# Shaping a nanobody against a ribosomal subunit interface protein

One asparagine stood out on the target, a ribosomal subunit interface protein from Flavobacteriales. It sat on a helix, where the nanobody's first binding loop (CDR1) rested against it and the second (CDR2) held it with hydrogen bonds. All the structures and binding effects described here were computed, not measured in a laboratory.

Target sequence: MNYQIQSIHFSLNKKLKFLINKKINKLLSINERINSVSVYMKIEKKSTFNNKLIEIKLNAPNFKFFAKKQANSFEKSVDLVFRALRKQILKIK

Starting nanobody: DVQLVESGGGLVQAGGSLRLSCAASGFTLGLYIMYWGRQAPGKGREWVSGIGNVFAGTYYADSVKGRFTISRDNAKNTLYLQMNNLKPEDTALYYCARAVGGDADLGYWGQGTQVTVSS

Co-folded model of the target and the binder:
Amino acid sequence: MNYQIQSIHFSLNKKLKFLINKKINKLLSINERINSVSVYMKIEKKSTFNNKLIEIKLNAPNFKFFAKKQANSFEKSVDLVFRALRKQILKIK
Amino acid sequence: DVQLVESGGGLVQAGGSLRLSCAASGFTLGLYIMYWGRQAPGKGREWVSGIGNVFAGTYYADSVKGRFTISRDNAKNTLYLQMNNLKPEDTALYYCARAVGGDADLGYWGQGTQVTVSS
């Protein structure tokens, strides 16, 4: 299996799951050599703001891409991670 | 080279069942959002069903919900559409597609497999 998904003790709503799927699909369409995806999501309990953490790792045969971001919502954190990973993937052209 | 090859279509009586297959090559199917679409004679393409990548939720058009089931076998790199209780209005060319982003109408798709439902 080429996916690893980890989330800590909270339910993800359907809209957020679809958003994550869509963003990952876009990244993979940029570089079709990517062959594994790891997604880690967490609510950081030490804070009541900027506590929605997302970490994504992408692997390809000679490359690894990684970003970790947190924000006030998972939707914003996903957007931040997506932009960071897209920048990394595009740099190896 | 990305390739999608549909199969399993045919002629079936109303109320019958068919299982469509979509064999993928050139990419890992399970990493992408995949969908089934169809095109009836004289009509545009219609989105039928989709399956997510990271979160493998399944989605269906209202016209097929409860009758069709999308699935995939990552070991075989193959997408499936189980179609039950078929109706004449299900008659169409059925095709699978690899979505771009989440958009159902862009990306790579196959040539399709014909499904004809007689009354």

Residues are numbered sequentially along each chain, not by an antibody scheme, which makes that asparagine the target's Asn21. Around it, the binder's CDR2 lay against a largely hydrophobic patch, CDR1 stretched from target Tyr3 to Asn25 and Leu28, and CDR3 reached target Asn25 and Glu32. A script chose the substitutions, and each variant was built on and compared with the working design, meaning the best one so far.

1. The L31N and G101D variant, modelled with the target, was seemingly a much weaker binder. In CDR1, the binder's Leu31 had rested against target Tyr3 and Asn35, with a backbone hydrogen bond to Tyr3. In CDR3, Gly101 had grazed target Lys22, Asn25 and Lys26. The variant could not be placed reliably, perhaps through lost hydrophobic contact, crowding at the former glycine, or both.

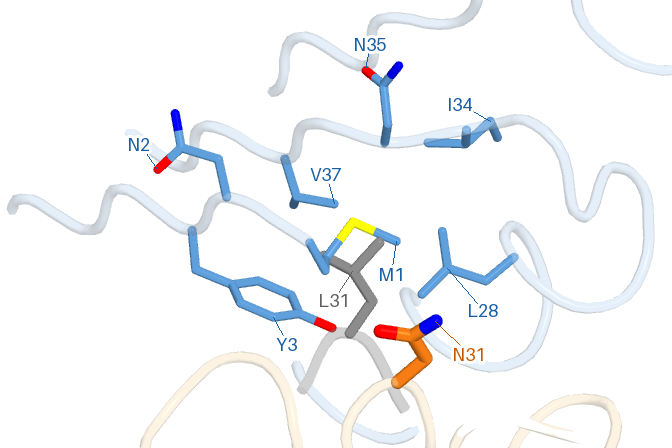
L31N near target Tyr3, Leu28 and Asn35, with the old side chain in gray, the new one in orange and target residues in blue. Here and below, any dashes link polar atoms that lie close in one sampled model; a bond that most other predictions lack is treated as absent in the text.

2. Carrying F55Q, the binder was severely impaired in predicted binding. Its Phe55, in CDR2, had nestled among target Ile5, Leu12, Lys17, Ile20 and Asn21, with a backbone hydrogen bond to Asn21. Glutamine gave no convincing complex. It offers the same backbone, so the likely problem was a polar amide replacing an aromatic ring in greasy surroundings.

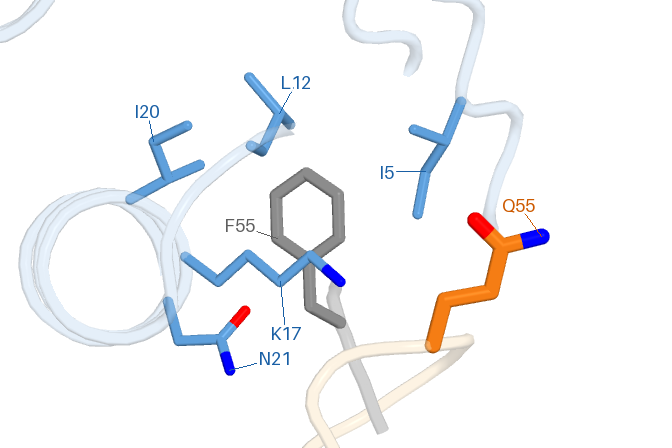
F55Q overlaid on the earlier pose, among target Ile5, Leu12, Lys17, Ile20 and Asn21.

3. With L31M and G101E, the modelled grip on the target loosened sharply, leaving the binder's position uncertain. Methionine kept binder position 31 hydrophobic, though it may have fitted target Tyr3 and Asn35 less well than branched leucine. Glutamate at binder position 101 might have been expected to suit target Lys22 and Lys26, but opposite charges help only if the side chain fits.

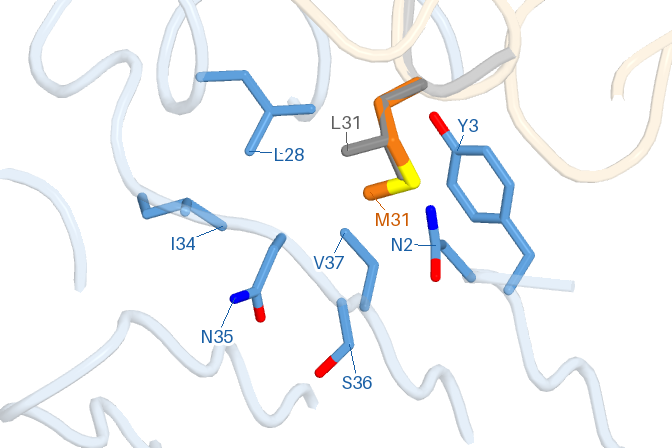
L31M on the earlier pose, beside target Tyr3, Leu28 and Asn35.

4. Put simply, G30W and I33D were predicted to make the binder stick far less tightly. In CDR1, Gly30 had only brushed target Tyr3, while Ile33 had lain against target Asn21 and Asn25, hydrogen bonding to the latter through its backbone. No dependable arrangement emerged. Burying a charge could have been costly, as could accommodating a tryptophan.

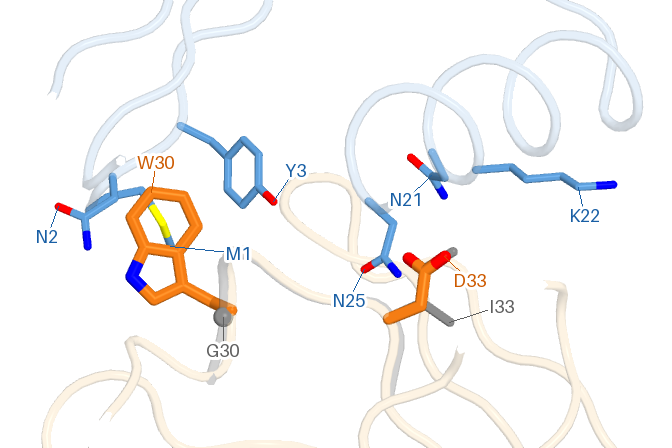
G30W and I33D on the earlier pose, with target Tyr3, Asn21 and Asn25.

5. Computed affinity after Y32I and G101S was greatly reduced. The binder's Tyr32, in CDR1, had leaned on target Leu28 and hydrogen bonded to its backbone, which an isoleucine side chain cannot do. That loss may explain why the variant found no clear placement, although binder Gly101 was replaced at the same time.

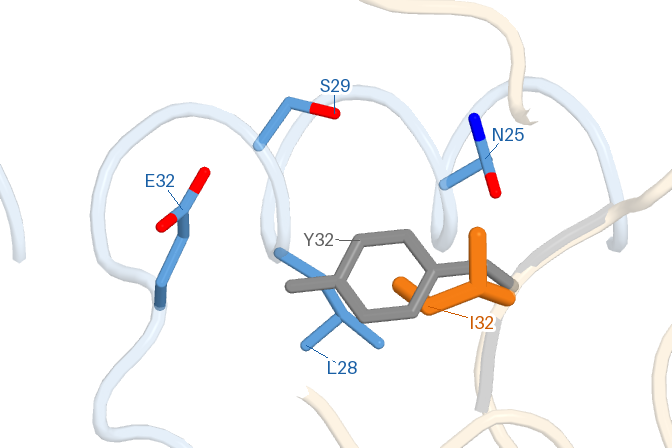
Y32I on the earlier pose, near target Asn25, Leu28, Ser29 and Glu32.

6. The I33T variant appeared in the model to be a far weaker binder, with no trustworthy pose. Threonine branches like isoleucine but is smaller and carries a hydroxyl. This lone substitution suggested that the binder's Ile33 mattered for its nonpolar bulk, even though its partners, target Asn21 and Asn25, were polar.

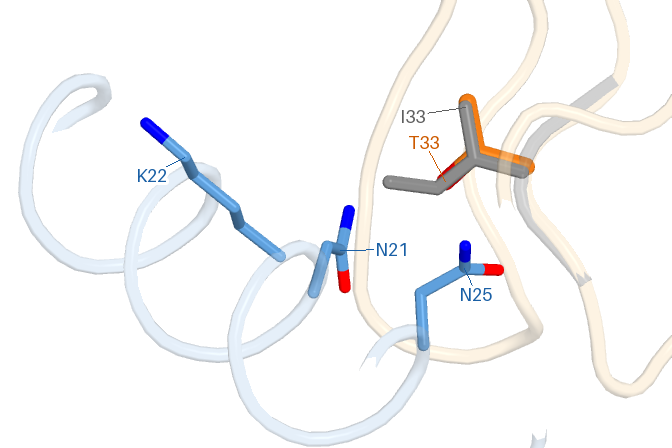
I33T overlaid on the earlier pose, facing target Asn21, Lys22 and Asn25.

7. With G52S and V100A, predicted binding was badly impaired relative to the working design. Binder Gly52 in CDR2 had only skimmed target Asn21, and Val100 in CDR3 had done the same at target Asn25. Such faint contacts did not explain why the complex became so uncertain, though a change in loop shape was possible.

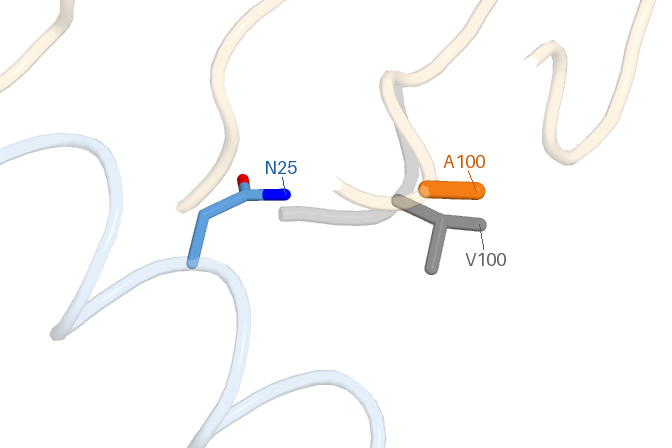
V100A on the earlier pose, next to target Asn25.

8. The computed grip of the N53Y variant loosened drastically. The binder's Asn53, in CDR2, had sat against target Tyr3 and Asn21 and made a hydrogen bond to the Asn21 backbone. Tyrosine yielded no reliable fit, probably because its long, rigid side chain could not reproduce the close polar contact of a small amide.

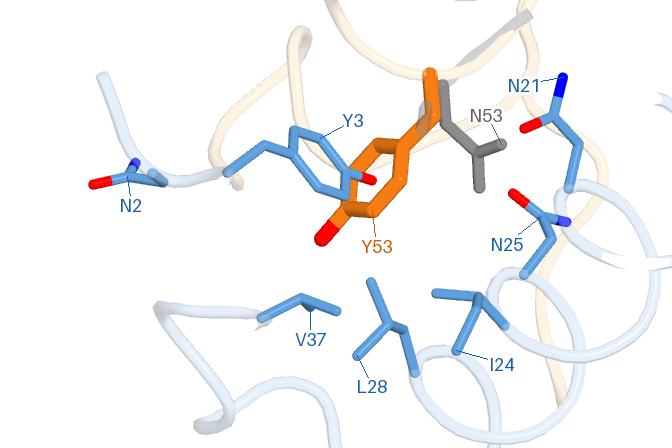
N53Y on the earlier pose, amid target Tyr3, Asn21, Ile24 and Leu28.

9. A104L made the binder stick more tightly, according to the prediction. Neither the old alanine nor the new leucine, in CDR3, kept up any contact with the target, so direct contacts did not explain the gain. The larger side chain may have helped to support the loop. This variant became the working design, and Leu104 was carried forward.

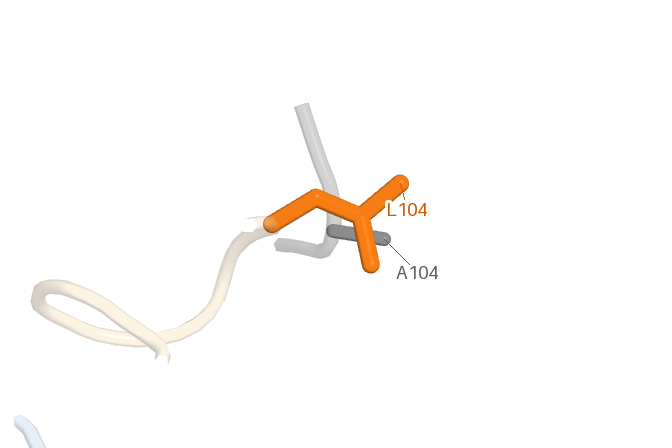
A104L, with no target residue near enough to be drawn.

10. Predicted affinity after R98K and G101L fell steeply. In the working design's CDR3, Arg98 formed a salt bridge with target Glu32, and Gly101 now made a backbone hydrogen bond to target Asn25. The variant had no well-defined position. Lysine kept the charge but lacked arginine's broad bonding group, while leucine may have pushed the loop off the target helix.

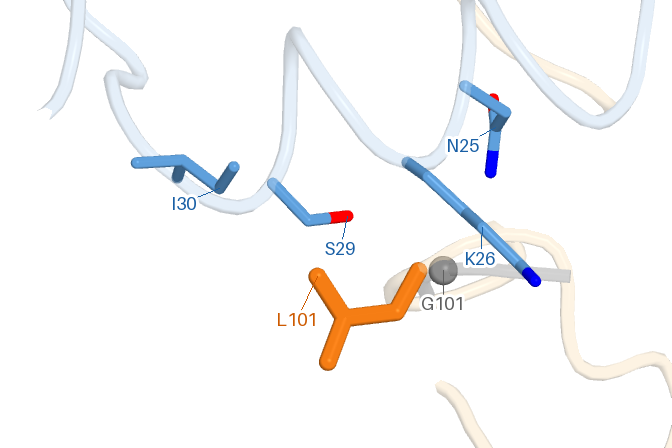
G101L on the earlier pose, alongside target Asn25, Lys26 and Ser29.

11. Modelled in complex, the L31Y and Y59F variant seemed a much poorer binder. Binder Leu31 had been tucked against target Asn2, Tyr3 and Asn35, whereas Tyr59 in CDR2 had only just reached target Lys14. An oversized ring at position 31 was a plausible cause, but with two substitutions and no credible pose, the lost hydroxyl at 59 could not be excluded.

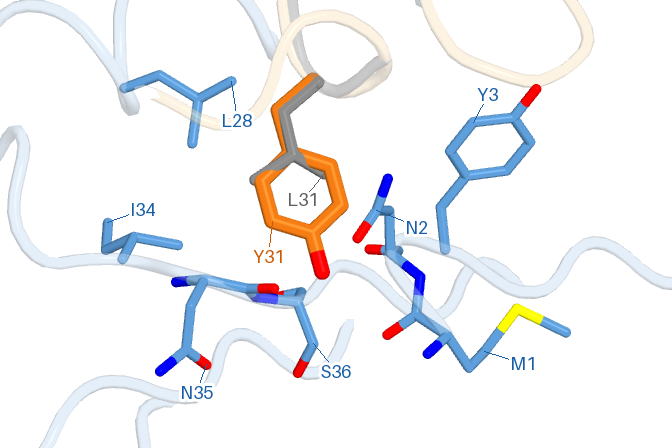
L31Y overlaid on the earlier pose, by target Asn2, Tyr3 and Asn35.

12. Carrying N53D and F55D, the binder was heavily impaired in computed binding and could not be positioned with confidence. Aspartate resembles the binder's Asn53 in shape, but its side chain cannot donate a hydrogen bond to the backbone of target Asn21. The other aspartate replaced the ring that had covered target Ile5, Leu12 and Ile20. Neighbouring negative charges probably suited this patch poorly.

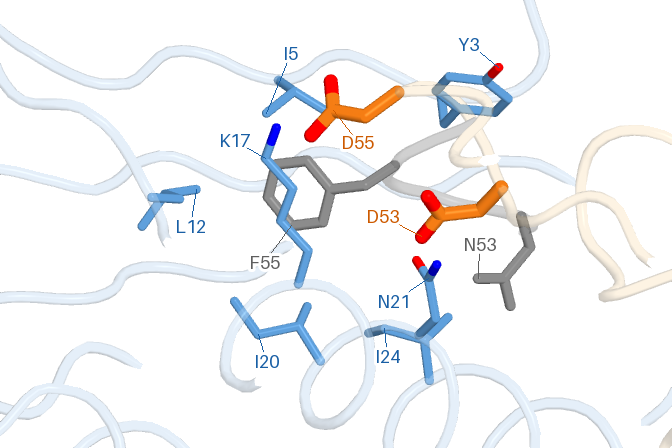
N53D and F55D on the earlier pose, with target Ile5, Leu12, Ile20 and Asn21.

13. The predicted grip of the G30S and A56G variant slackened greatly. Binder Gly30 in CDR1 and Ala56 in CDR2 had each made only glancing contact with target Tyr3, and no secure pose was found once they changed. The contacts offered no explanation, although removing one glycine and adding another can alter the shapes that loops prefer.

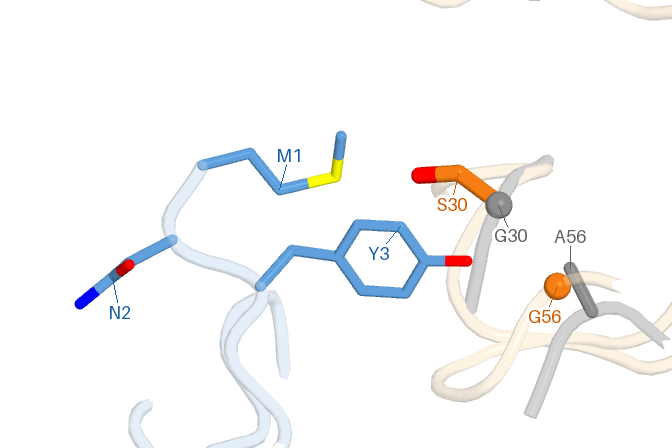
G30S and A56G near target Met1, Asn2 and Tyr3.

14. In short, N53T was predicted to make the binder stick much less tightly. Threonine is small and polar, yet it gave no believable complex. Its hydroxyl lies closer to the main chain than asparagine's amide does, so it may have fallen short of the target Asn21 backbone that the binder's Asn53 had reached.

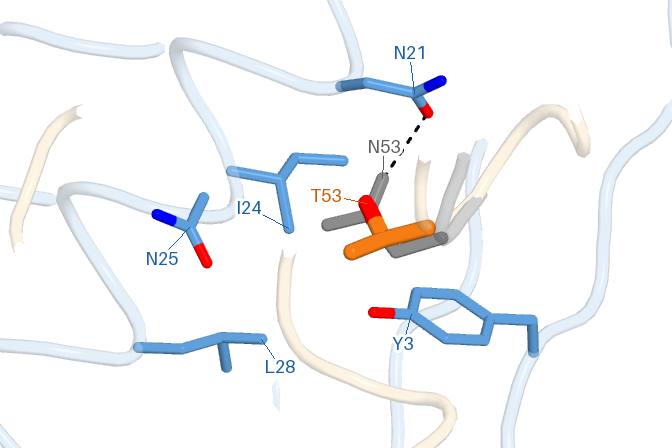
N53T beside target Tyr3, Asn21, Ile24 and Asn25.

15. Expected affinity after F55D and G102A was far lower, and the binding arrangement was unresolved. The binder's Gly102, in CDR3, had scarcely met target Lys22, whereas Phe55 had filled the patch around target Ile5, Leu12 and Ile20. Losing the ring was the likelier cause, since F55Q alone had produced a similar drop.

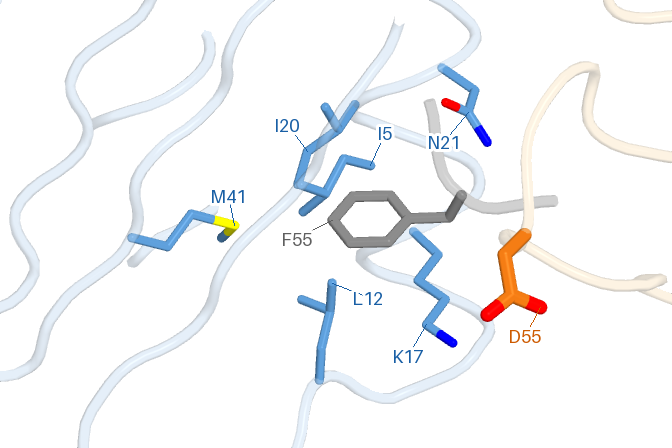
F55D among target Ile5, Leu12, Lys17, Ile20 and Asn21.

16. The G101N and L104D variant was, as modelled, a much weaker binder with no settled place on the target. Asparagine may have disturbed the backbone hydrogen bond from binder Gly101 to target Asn25. Aspartate, meanwhile, replaced the binder leucine that had helped without any lasting target contact. Either substitution could have been responsible.

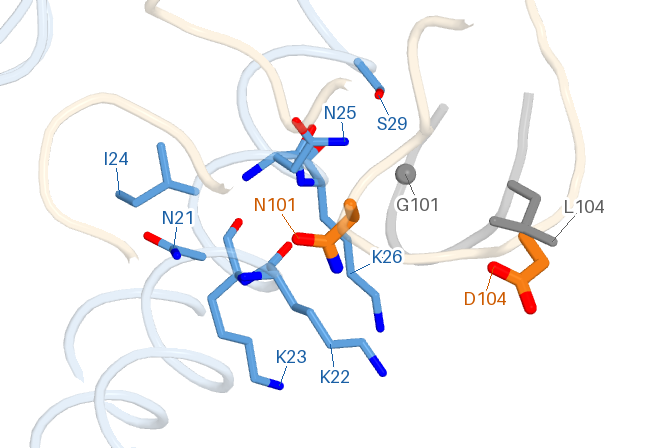
G101N and L104D on the earlier pose, with target Lys22, Asn25, Lys26 and Ser29.

17. Carrying G30S and G57T, the binder was greatly improved in predicted binding over the working design. In CDR1, Ser30 made a backbone hydrogen bond to target Tyr3, which glycine had merely brushed. In CDR2, Thr57 rested on target Lys14, where glycine had held no consistent contact. Nearby, binder Thr58 gained a backbone hydrogen bond to Lys14, and binder Tyr59 settled against target Phe18. Replacing flexible glycines may have steadied both loops. Neither substitution was tried alone, and G30S had fared badly alongside A56G, so the credit belonged to the pair. Both were kept.

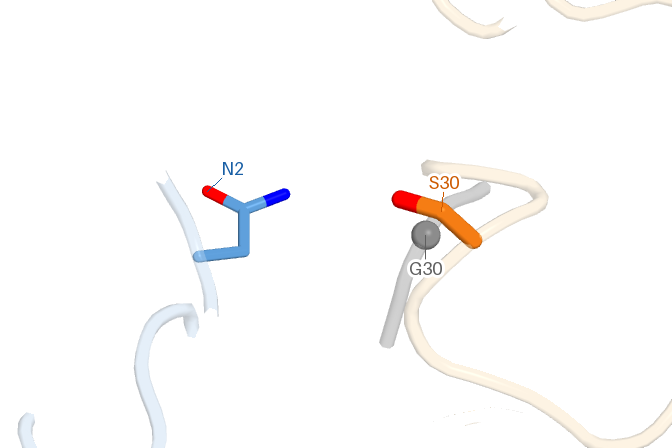
G30S next to target Asn2.

The best design overall was variant 17, which combined G30S, G57T and A104L and was predicted to bind far better than the starting nanobody.

Final sequence: DVQLVESGGGLVQAGGSLRLSCAASGFTLSLYIMYWGRQAPGKGREWVSGIGNVFATTYYADSVKGRFTISRDNAKNTLYLQMNNLKPEDTALYYCARAVGGDLDLGYWGQGTQVTVSS

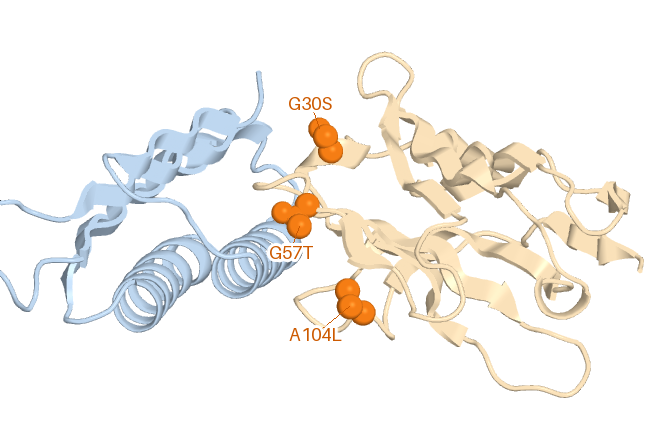
The whole final complex, with the target in pale blue, the binder in pale orange and the side chains that differ from the start as orange spheres.

What this target wanted, as far as the predictions could tell, began with a hydrophobic anchor in CDR2. Binder Phe55 covered target Ile5, Leu12 and Ile20, while binder Val54, which was never varied, met target Tyr3, Ile5 and Ile24. Both hydrogen bonded to target Asn21 through their backbones. Beside them, the predictions favored asparagine at binder position 53 over tyrosine or threonine, and in CDR1 they favored nonpolar isoleucine at 33. Positions 33, 53 and 55 had the firmest evidence, because single substitutions at each were enough to cause a large predicted loss.

Around that core, the favored design kept binder Leu31 against target Tyr3 and Asn35, aromatic Tyr32 on target Leu28, Arg98 paired with target Glu32, and Gly101 bonding through its backbone to target Asn25 and Ser29. These binder positions were changed only in pairs, so their individual needs were less certain, although every variant that gave position 101 a side chain did much worse.

The predicted gains came from outside the core, with leucine at binder position 104 and the small polar pair of Ser30 and Thr57, which arrived with added contact at target Tyr3, Lys14 and Phe18. The predictions therefore favored preserving the centre and building at its edges, while avoiding polar or charged side chains at 33 and 55, replacements for Asn53 and, more tentatively, any added bulk at 101.